Client: The target is a DUF1883 domain-containing protein from Salipaludibacillus.

Target sequence: MKYKVIQKFLDYGAMVSVELNRQAYVLLLDPKNYEKFKKGEHYKSYGGLARSSPYKISVPSTGTWFIVFHLGKDEGNLKYKIYFL

Starting minibinder: MREELKKEIEEILKKYLSPDEVESLMKFVDAMSDEELEEFFKNLYEIYKKAKDEDDFNKGLHYLIKRFPKALKRAGKDFALVRSGEIN

Computed backbone of the complex, before any changes:
Amino acid sequence: MKYKVIQKFLDYGAMVSVELNRQAYVLLLDPKNYEKFKKGEHYKSYGGLARSSPYKISVPSTGTWFIVFHLGKDEGNLKYKIYFL
Amino acid sequence: MREELKKEIEEILKKYLSPDEVESLMKFVDAMSDEELEEFFKNLYEIYKKAKDEDDFNKGLHYLIKRFPKALKRAGKDFALVRSGEIN
């Protein structure tokens, strides 16, 4: 599965805001769950299928987070712009 | 001088940050007074020297930026960290 990932250190309550040119999954994962995501194992995340733009996720705790973009089983291209507020 | 410090800062940031993030952060740097810029560089260089990996660098940079509230206010929305990309 094709995906893009961004690693950021974020504060509790910060807002991740994403502009998308199409429907896509936007996931916010802690380091443990990002490792599971990479391995194709069961993982937990915040976020999900973004059906509209902008798509916003609140950061649930201070620390290192991974923001993952992917299309699931869909084909095509994704263009995204992400803001850390 | 100011231009030399800005070039050194940009080079350090490029080692860990994406081009979009560097561009955005340099707007924050451009909003600094000469005194703020010198202090920022000294601390950024120490963070860079001590960082074991991207996570260490990002943590240090996060807290360093917060130490410059006047520069943050001057930068306003131009500073908002932004990153673009695509899946092809």

Consultant: All structures and binding outcomes here come from computation, and none from measurement.

Client: What does glutamate in place of the binder's Arg83 do?

Consultant: Arg83, in the binder's strand, rests against target Ile6 and forms a backbone hydrogen bond with target Ile82. The mutation is predicted to be tolerated, with no real change, so the starting design remains the reference, our best so far. Glutamate keeps both interactions, suggesting that charge matters little here.

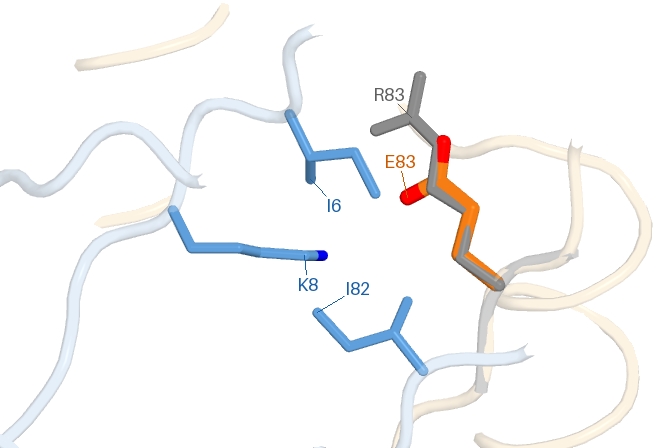
Glutamate in place of Arg83 near Ile6 and Ile82, with the old side chain gray, the new one orange and target residues blue. Throughout, dashed lines are the polar contacts of just the one model drawn; the discussion ignores those that don't recur across predictions.

Client: What about leucine in place of Lys59, with tryptophan in place of Arg83?

Consultant: Lys59, in the binder's fourth helix, lies against target Phe9, while Arg83 meets Ile6 and Ile82. This variant scores below the reference. Its placement on the target is uncertain, so the contacts cannot tell us which mutation is responsible.

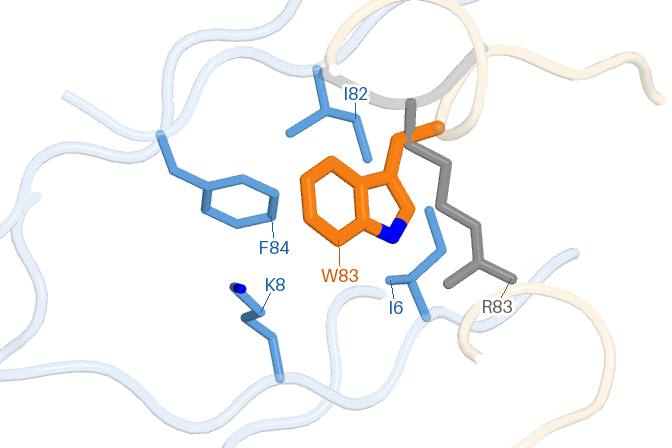
Tryptophan in place of Arg83, near target Ile6, Ile82 and Phe84.

Client: And glycine in place of Lys59, plus tryptophan in place of Tyr63?

Consultant: Both original side chains press on target Phe9. The pair is predicted to be damaging and yields no reliable pose. Glycine removes a side chain and tends to destabilize helices, while tryptophan needs more room, so either could disturb the fit around Phe9.

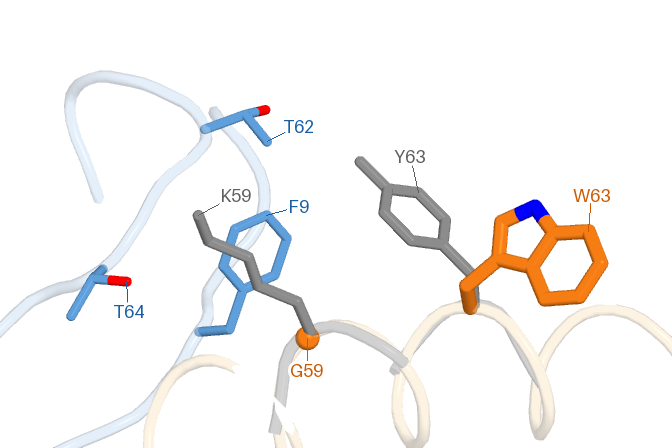
Glycine in place of Lys59 and tryptophan in place of Tyr63, overlaid near target Phe9 and Thr64.

Client: How about glutamine in place of Lys77 and tryptophan in place of Phe79?

Consultant: Both sit in a binder loop, and neither touches the target consistently. The variant outperforms the reference in silico and replaces it. Gln77 still has no lasting contact, but Trp79 reaches target Tyr83. The larger aromatic ring may explain the gain, though the mutations are not tested separately.

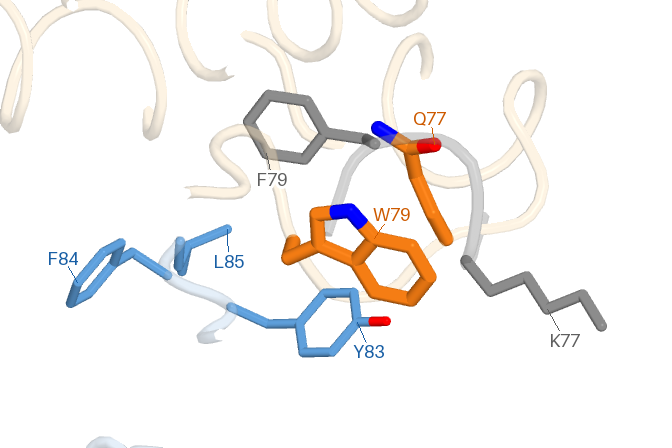
Tryptophan in place of Phe79 and glutamine in place of Lys77, with target Tyr83, Phe84 and Leu85.

Client: Suppose we have tyrosine in place of Lys59 and glutamate in place of Ile87?

Consultant: Lys59 leans on target Phe9. Ile87, in the binder's strand, nestles among target Lys2, Tyr3, Lys4, Phe69 and Leu78, and bonds to the Leu78 backbone. The result scores far below the reference, with no dependable binding geometry. Burying a charge in that largely nonpolar pocket is probably costly, although Tyr59 may contribute.

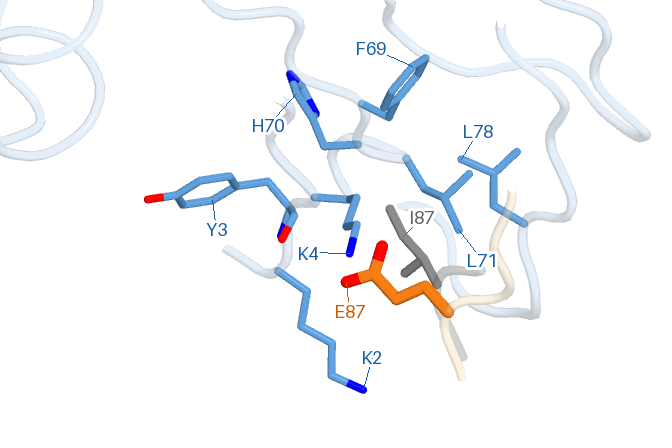
Glutamate in place of Ile87, near target Tyr3, Phe69 and Leu78.

Client: What comes of valine in place of Ala80 and alanine in place of Arg83?

Consultant: Ala80, in the loop, has a backbone hydrogen bond to target Phe84, and Arg83 contacts Ile6 and Ile82. Together the mutations are predicted to be advantageous, and both enter the reference. Val80 trades that bond for packing against target Tyr83 and Leu85, while Ala83 keeps only the Ile82 bond. Binder Asn58 also gains a hydrogen bond to the backbone of target Gln7, and binder Ser84 meets target Lys81. Added nonpolar contact, a closer fit along the strand, or both could be responsible.

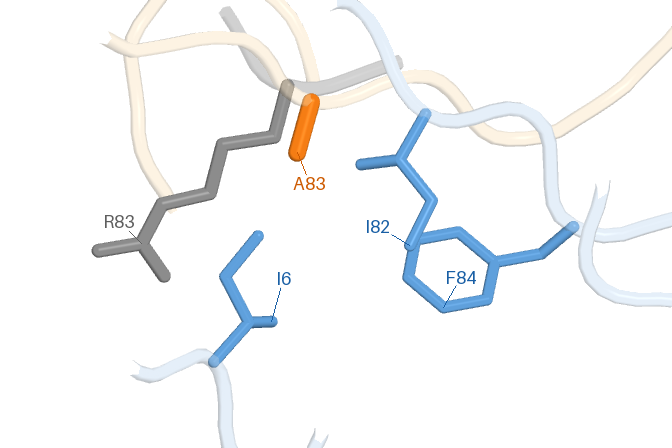
Alanine in place of Arg83, beside target Ile6, Ile82 and Phe84.

Client: What of phenylalanine in place of His62, with methionine in place of Glu86?

Consultant: His62, in the fourth helix, touches target Phe9, Leu10 and Asp11, hydrogen bonding to Asp11 and the Phe9 backbone. Glu86 lies along target Lys79. This combination badly underperforms in silico, and its pose is unresolved. Phenylalanine cannot make histidine's side-chain hydrogen bonds, and methionine removes a negative charge beside a lysine, so both are plausible causes.

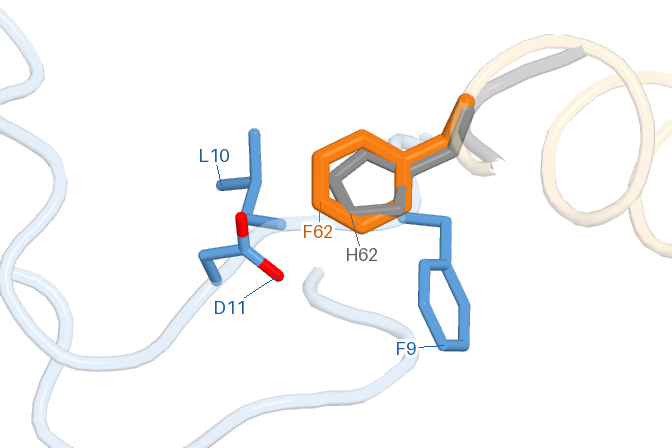
Phenylalanine in place of His62, overlaid near target Phe9, Leu10 and Asp11.

Client: And isoleucine in place of Ala83, on its own?

Consultant: Ala83 contributes just its backbone bond to target Ile82. The variant scores below the reference. Isoleucine keeps that bond and adds packing on target Ile6 and Phe84, but the binder's Asn58 and Ser84 lose their contacts. Its branched bulk may nudge the binder out of position, costing more than the extra packing returns.

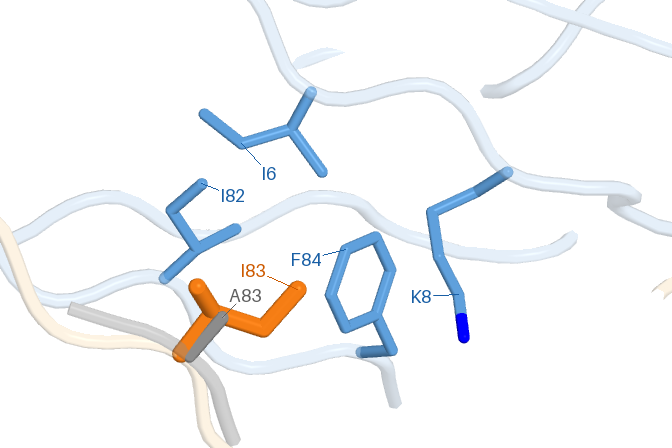
Isoleucine in place of Ala83, near target Ile6, Ile82 and Phe84.

Client: How does leucine in place of both Gly85 and Ile87 fare?

Consultant: Gly85 pairs with the backbone of target Tyr80, and Ile87 fills the pocket by Phe69 and Leu78. The prediction is that this is severely damaging, with no trustworthy pose. There may be no room for a side chain at position 85, or leucine may be the wrong shape for the pocket.

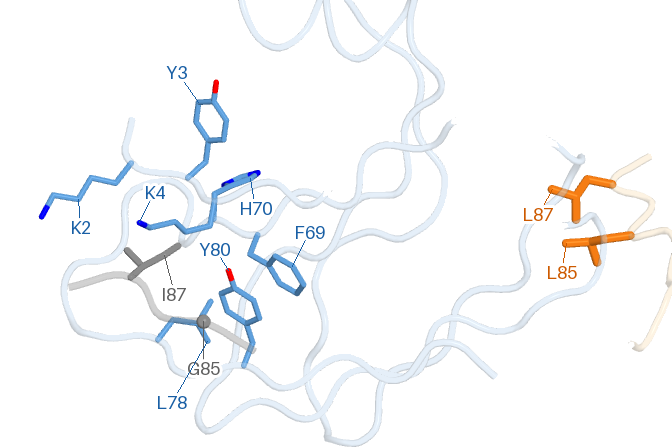
Leucine in place of Gly85 and Ile87, overlaid near target Phe69, Leu78 and Tyr80.

Client: What about arginine in place of Lys59 and methionine in place of Lys66?

Consultant: Lys59 contacts target Phe9, and Lys66, on the same helix, forms a salt bridge with target Asp11. The variant scores well below the reference and has no clear placement. Uncharged methionine cannot form that bridge, a likely cost, but arginine may also fit poorly against Phe9.

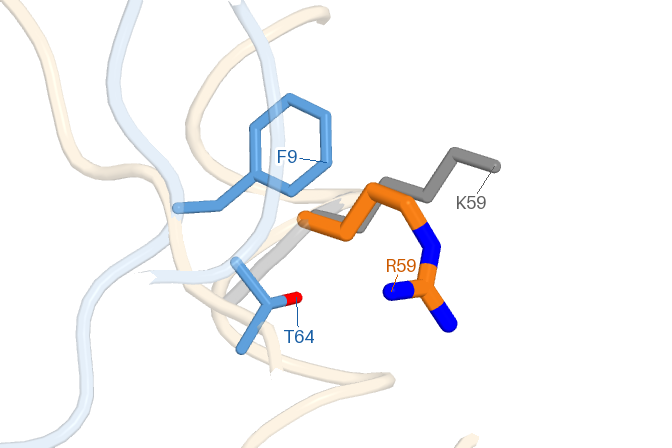
Arginine in place of Lys59, overlaid near target Phe9 and Thr64.

Client: And aspartate in place of Leu17, alongside lysine in place of Gly85?

Consultant: Leu17, in a loop, only grazes target Lys8, while Gly85 bonds to the Tyr80 backbone. In silico the pair underperforms by a wide margin, leaving the pose uncertain. Crowding at position 85 is again possible, though a charge at position 17 could also unsettle the binder's own fold.

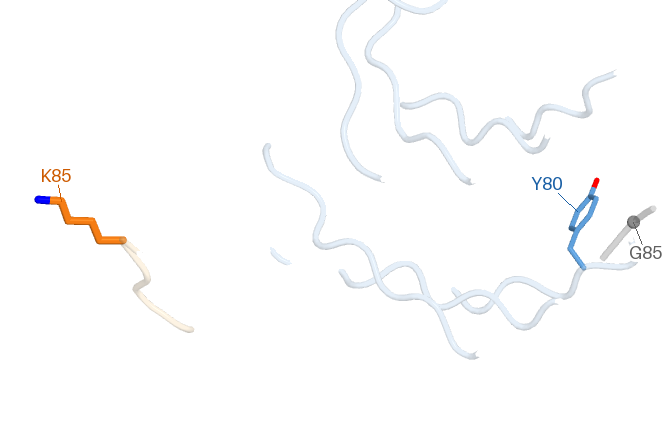
Lysine in place of Gly85, overlaid near target Tyr80.

Client: What happens with lysine in place of Glu54 and glutamate in place of Ile87?

Consultant: Glu54, in the fourth helix, just brushes target Gln7, whereas Ile87 sits in its pocket. These mutations are predicted to be highly damaging. Lys54 remains peripheral, but Glu87 loses the pocket and the Leu78 bond, only skimming target Lys2, Tyr3, Gly76 and Asn77. Binder Glu21 loses its salt bridge to target Lys8, and the hydrogen bonds from Asn58 to Gln7 and binder Leu81 to target Phe84 disappear. Dislodging the strand's anchor probably shifts the wider interface, though Lys54 is not ruled out.

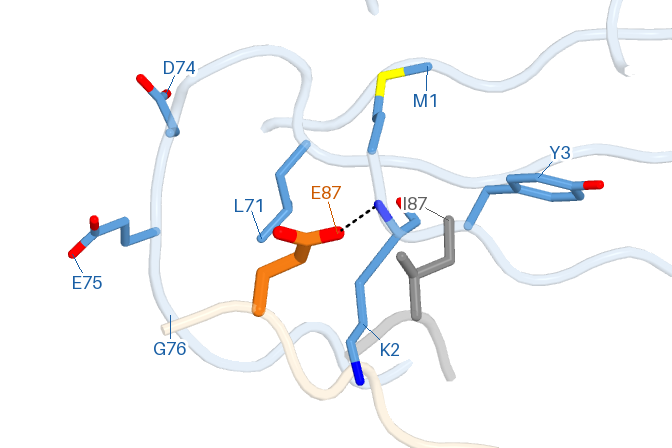
Glutamate in place of Ile87, near target Lys2, Tyr3 and Gly76.

Client: How about isoleucine in place of Asp55?

Consultant: Asp55, in the fourth helix, touches and hydrogen bonds to target Thr64. This variant scores far above the reference and takes over that role. Ile55 packs against target Gln7 and Thr64, and binder Leu81 now reaches target Lys8. Polar residues have nonpolar carbons too, and covering them apparently outweighs a hydrogen bond that requires aspartate to shed water.

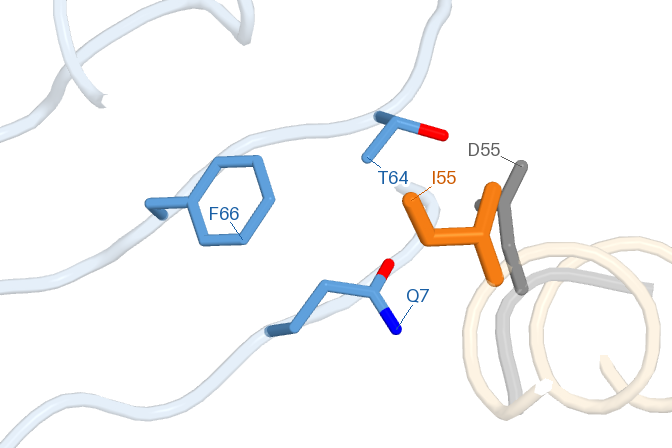
Isoleucine in place of Asp55, beside target Gln7, Thr64 and Phe66.

Client: What of tyrosine in place of His62, with glutamate in place of Ser84?

Consultant: His62 hydrogen bonds to target Asp11 and the Phe9 backbone, and Ser84 rests on target Lys81. The variant falls far below the reference in silico. Tyr62 packs on Phe9, Leu10 and Asp11 and bonds to Asp11, but the Phe9 backbone bond is gone, as is Asn58's bond to Gln7. Glu84 touches Lys81 without forming a salt bridge. The larger ring may displace the helix, but the blame cannot be separated.

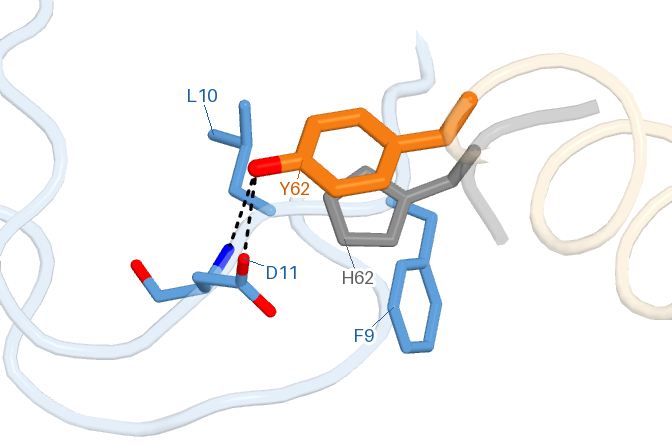
Tyrosine in place of His62, near target Phe9, Leu10 and Asp11.

Client: And glutamate in place of Ser84, with leucine in place of Ile87?

Consultant: Ser84 meets target Lys81, and Ile87 reaches in to Phe69 and Leu78. A large drop is predicted. Glu84 stays on Lys81. Leu87 keeps the Leu78 backbone bond, but exchanges packing on Phe69 and Leu78 for target His70. Binder Asn58, Val80 and Leu81 also lose their contacts with Gln7, Tyr83 and Lys8, respectively. The pocket seems sensitive to branching, although Glu84 may share the cost.

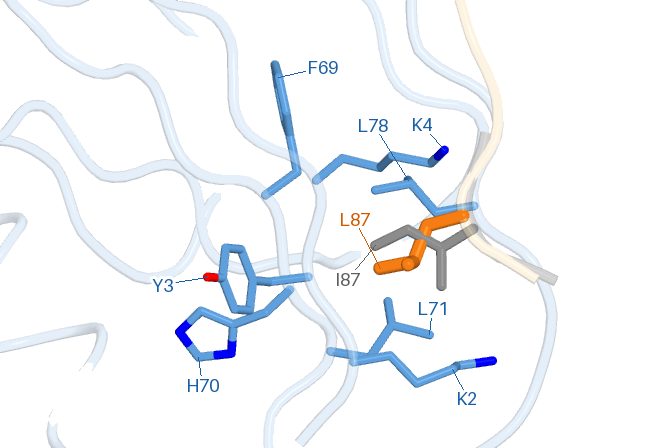
Leucine in place of Ile87, near target Phe69, His70 and Leu78.

Client: What if tyrosine in place of His62 accompanies leucine in place of Ile87?

Consultant: His62 holds target Phe9 and Asp11, and Ile87 occupies the pocket. The combination strongly underperforms in silico. Tyr62 bonds to Asp11 but again misses the Phe9 backbone. Leu87 touches Lys2, Tyr3, His70 and Leu78, losing Lys4 and Phe69. A new hydrogen bond from Asn58 to Gln7 does not compensate. Both original shapes probably fit better, though neither mutation is tested alone.

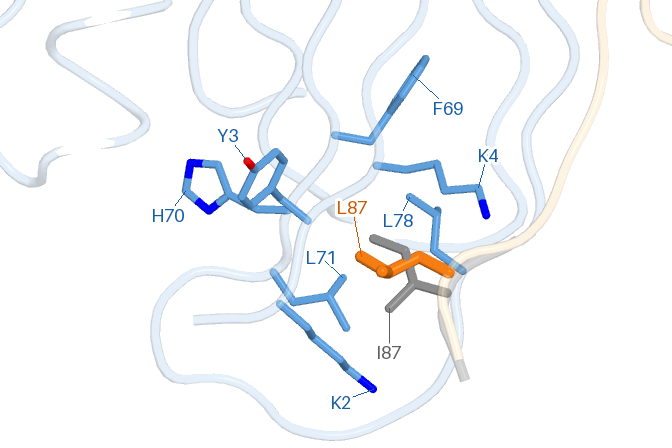
Leucine in place of Ile87, with target Tyr3, Lys4, Phe69 and His70.

Client: What does glutamate in place of Asn58 do?

Consultant: Asn58, in the fourth helix, hydrogen bonds to the backbone of target Gln7. The mutation is predicted to be very damaging. Glu58 instead packs against target Lys8 and forms a salt bridge with it. Glutamate cannot donate a hydrogen bond as asparagine does, and the bridge appears to be a poor substitute.

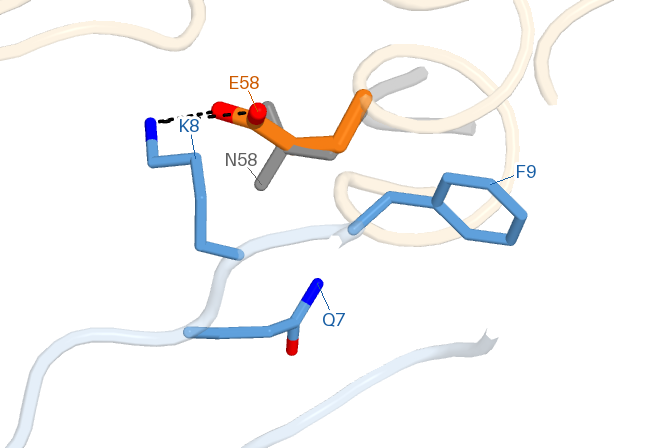
Glutamate in place of Asn58, near target Gln7, Lys8 and Phe9.

Client: Which design comes out best overall?

Consultant: The one carrying Ile55, Gln77, Trp79, Val80 and Ala83. It scores far above the start, with a confidently predicted interface.

Final sequence: MREELKKEIEEILKKYLSPDEVESLMKFVDAMSDEELEEFFKNLYEIYKKAKDEIDFNKGLHYLIKRFPKALKRAGQDWVLVASGEIN

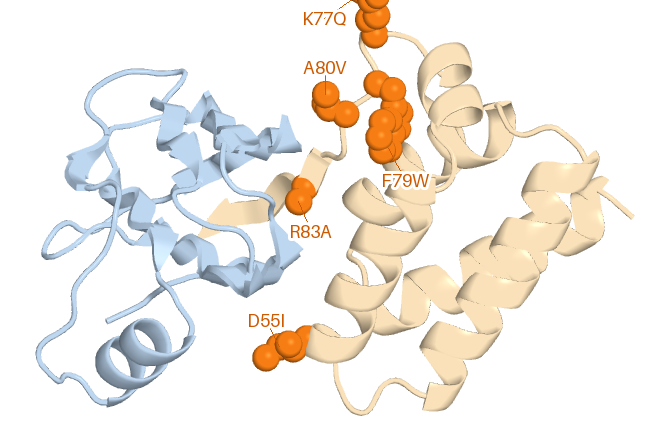
The final complex, with the target pale blue, the binder pale orange and side chains that differ from the start as orange spheres.

Client: So what does this target want from a binder?

Consultant: The predictions favor a strand paired with the target's backbone from Leu78 to Phe84, plus a helix covering Gln7 through Asp11. Along the binder's strand, they favor isoleucine at 87 for the Phe69 pocket, glycine at 85, and small residues at 83 and 84. In the preceding loop, Trp79 and Val80 offer nonpolar surface toward target Tyr83, although each arrived with another mutation.

On the helix, they favor a nonpolar side chain at 55 against Thr64, asparagine at 58 for the Gln7 backbone, and histidine at 62 for Phe9 and Asp11. Lys59 and Tyr63 flank Phe9, while Lys66 and Glu21 supply salt bridges to Asp11 and Lys8.

The clearest things to avoid are glutamate at 58 and isoleucine at 83. Paired mutations also argue against glutamate or leucine at 87, bulk at 85, glutamate at 84, larger rings at 62 and replacing Lys59. In these models, an added contact can cost more than it gains when existing backbone hydrogen bonds are lost.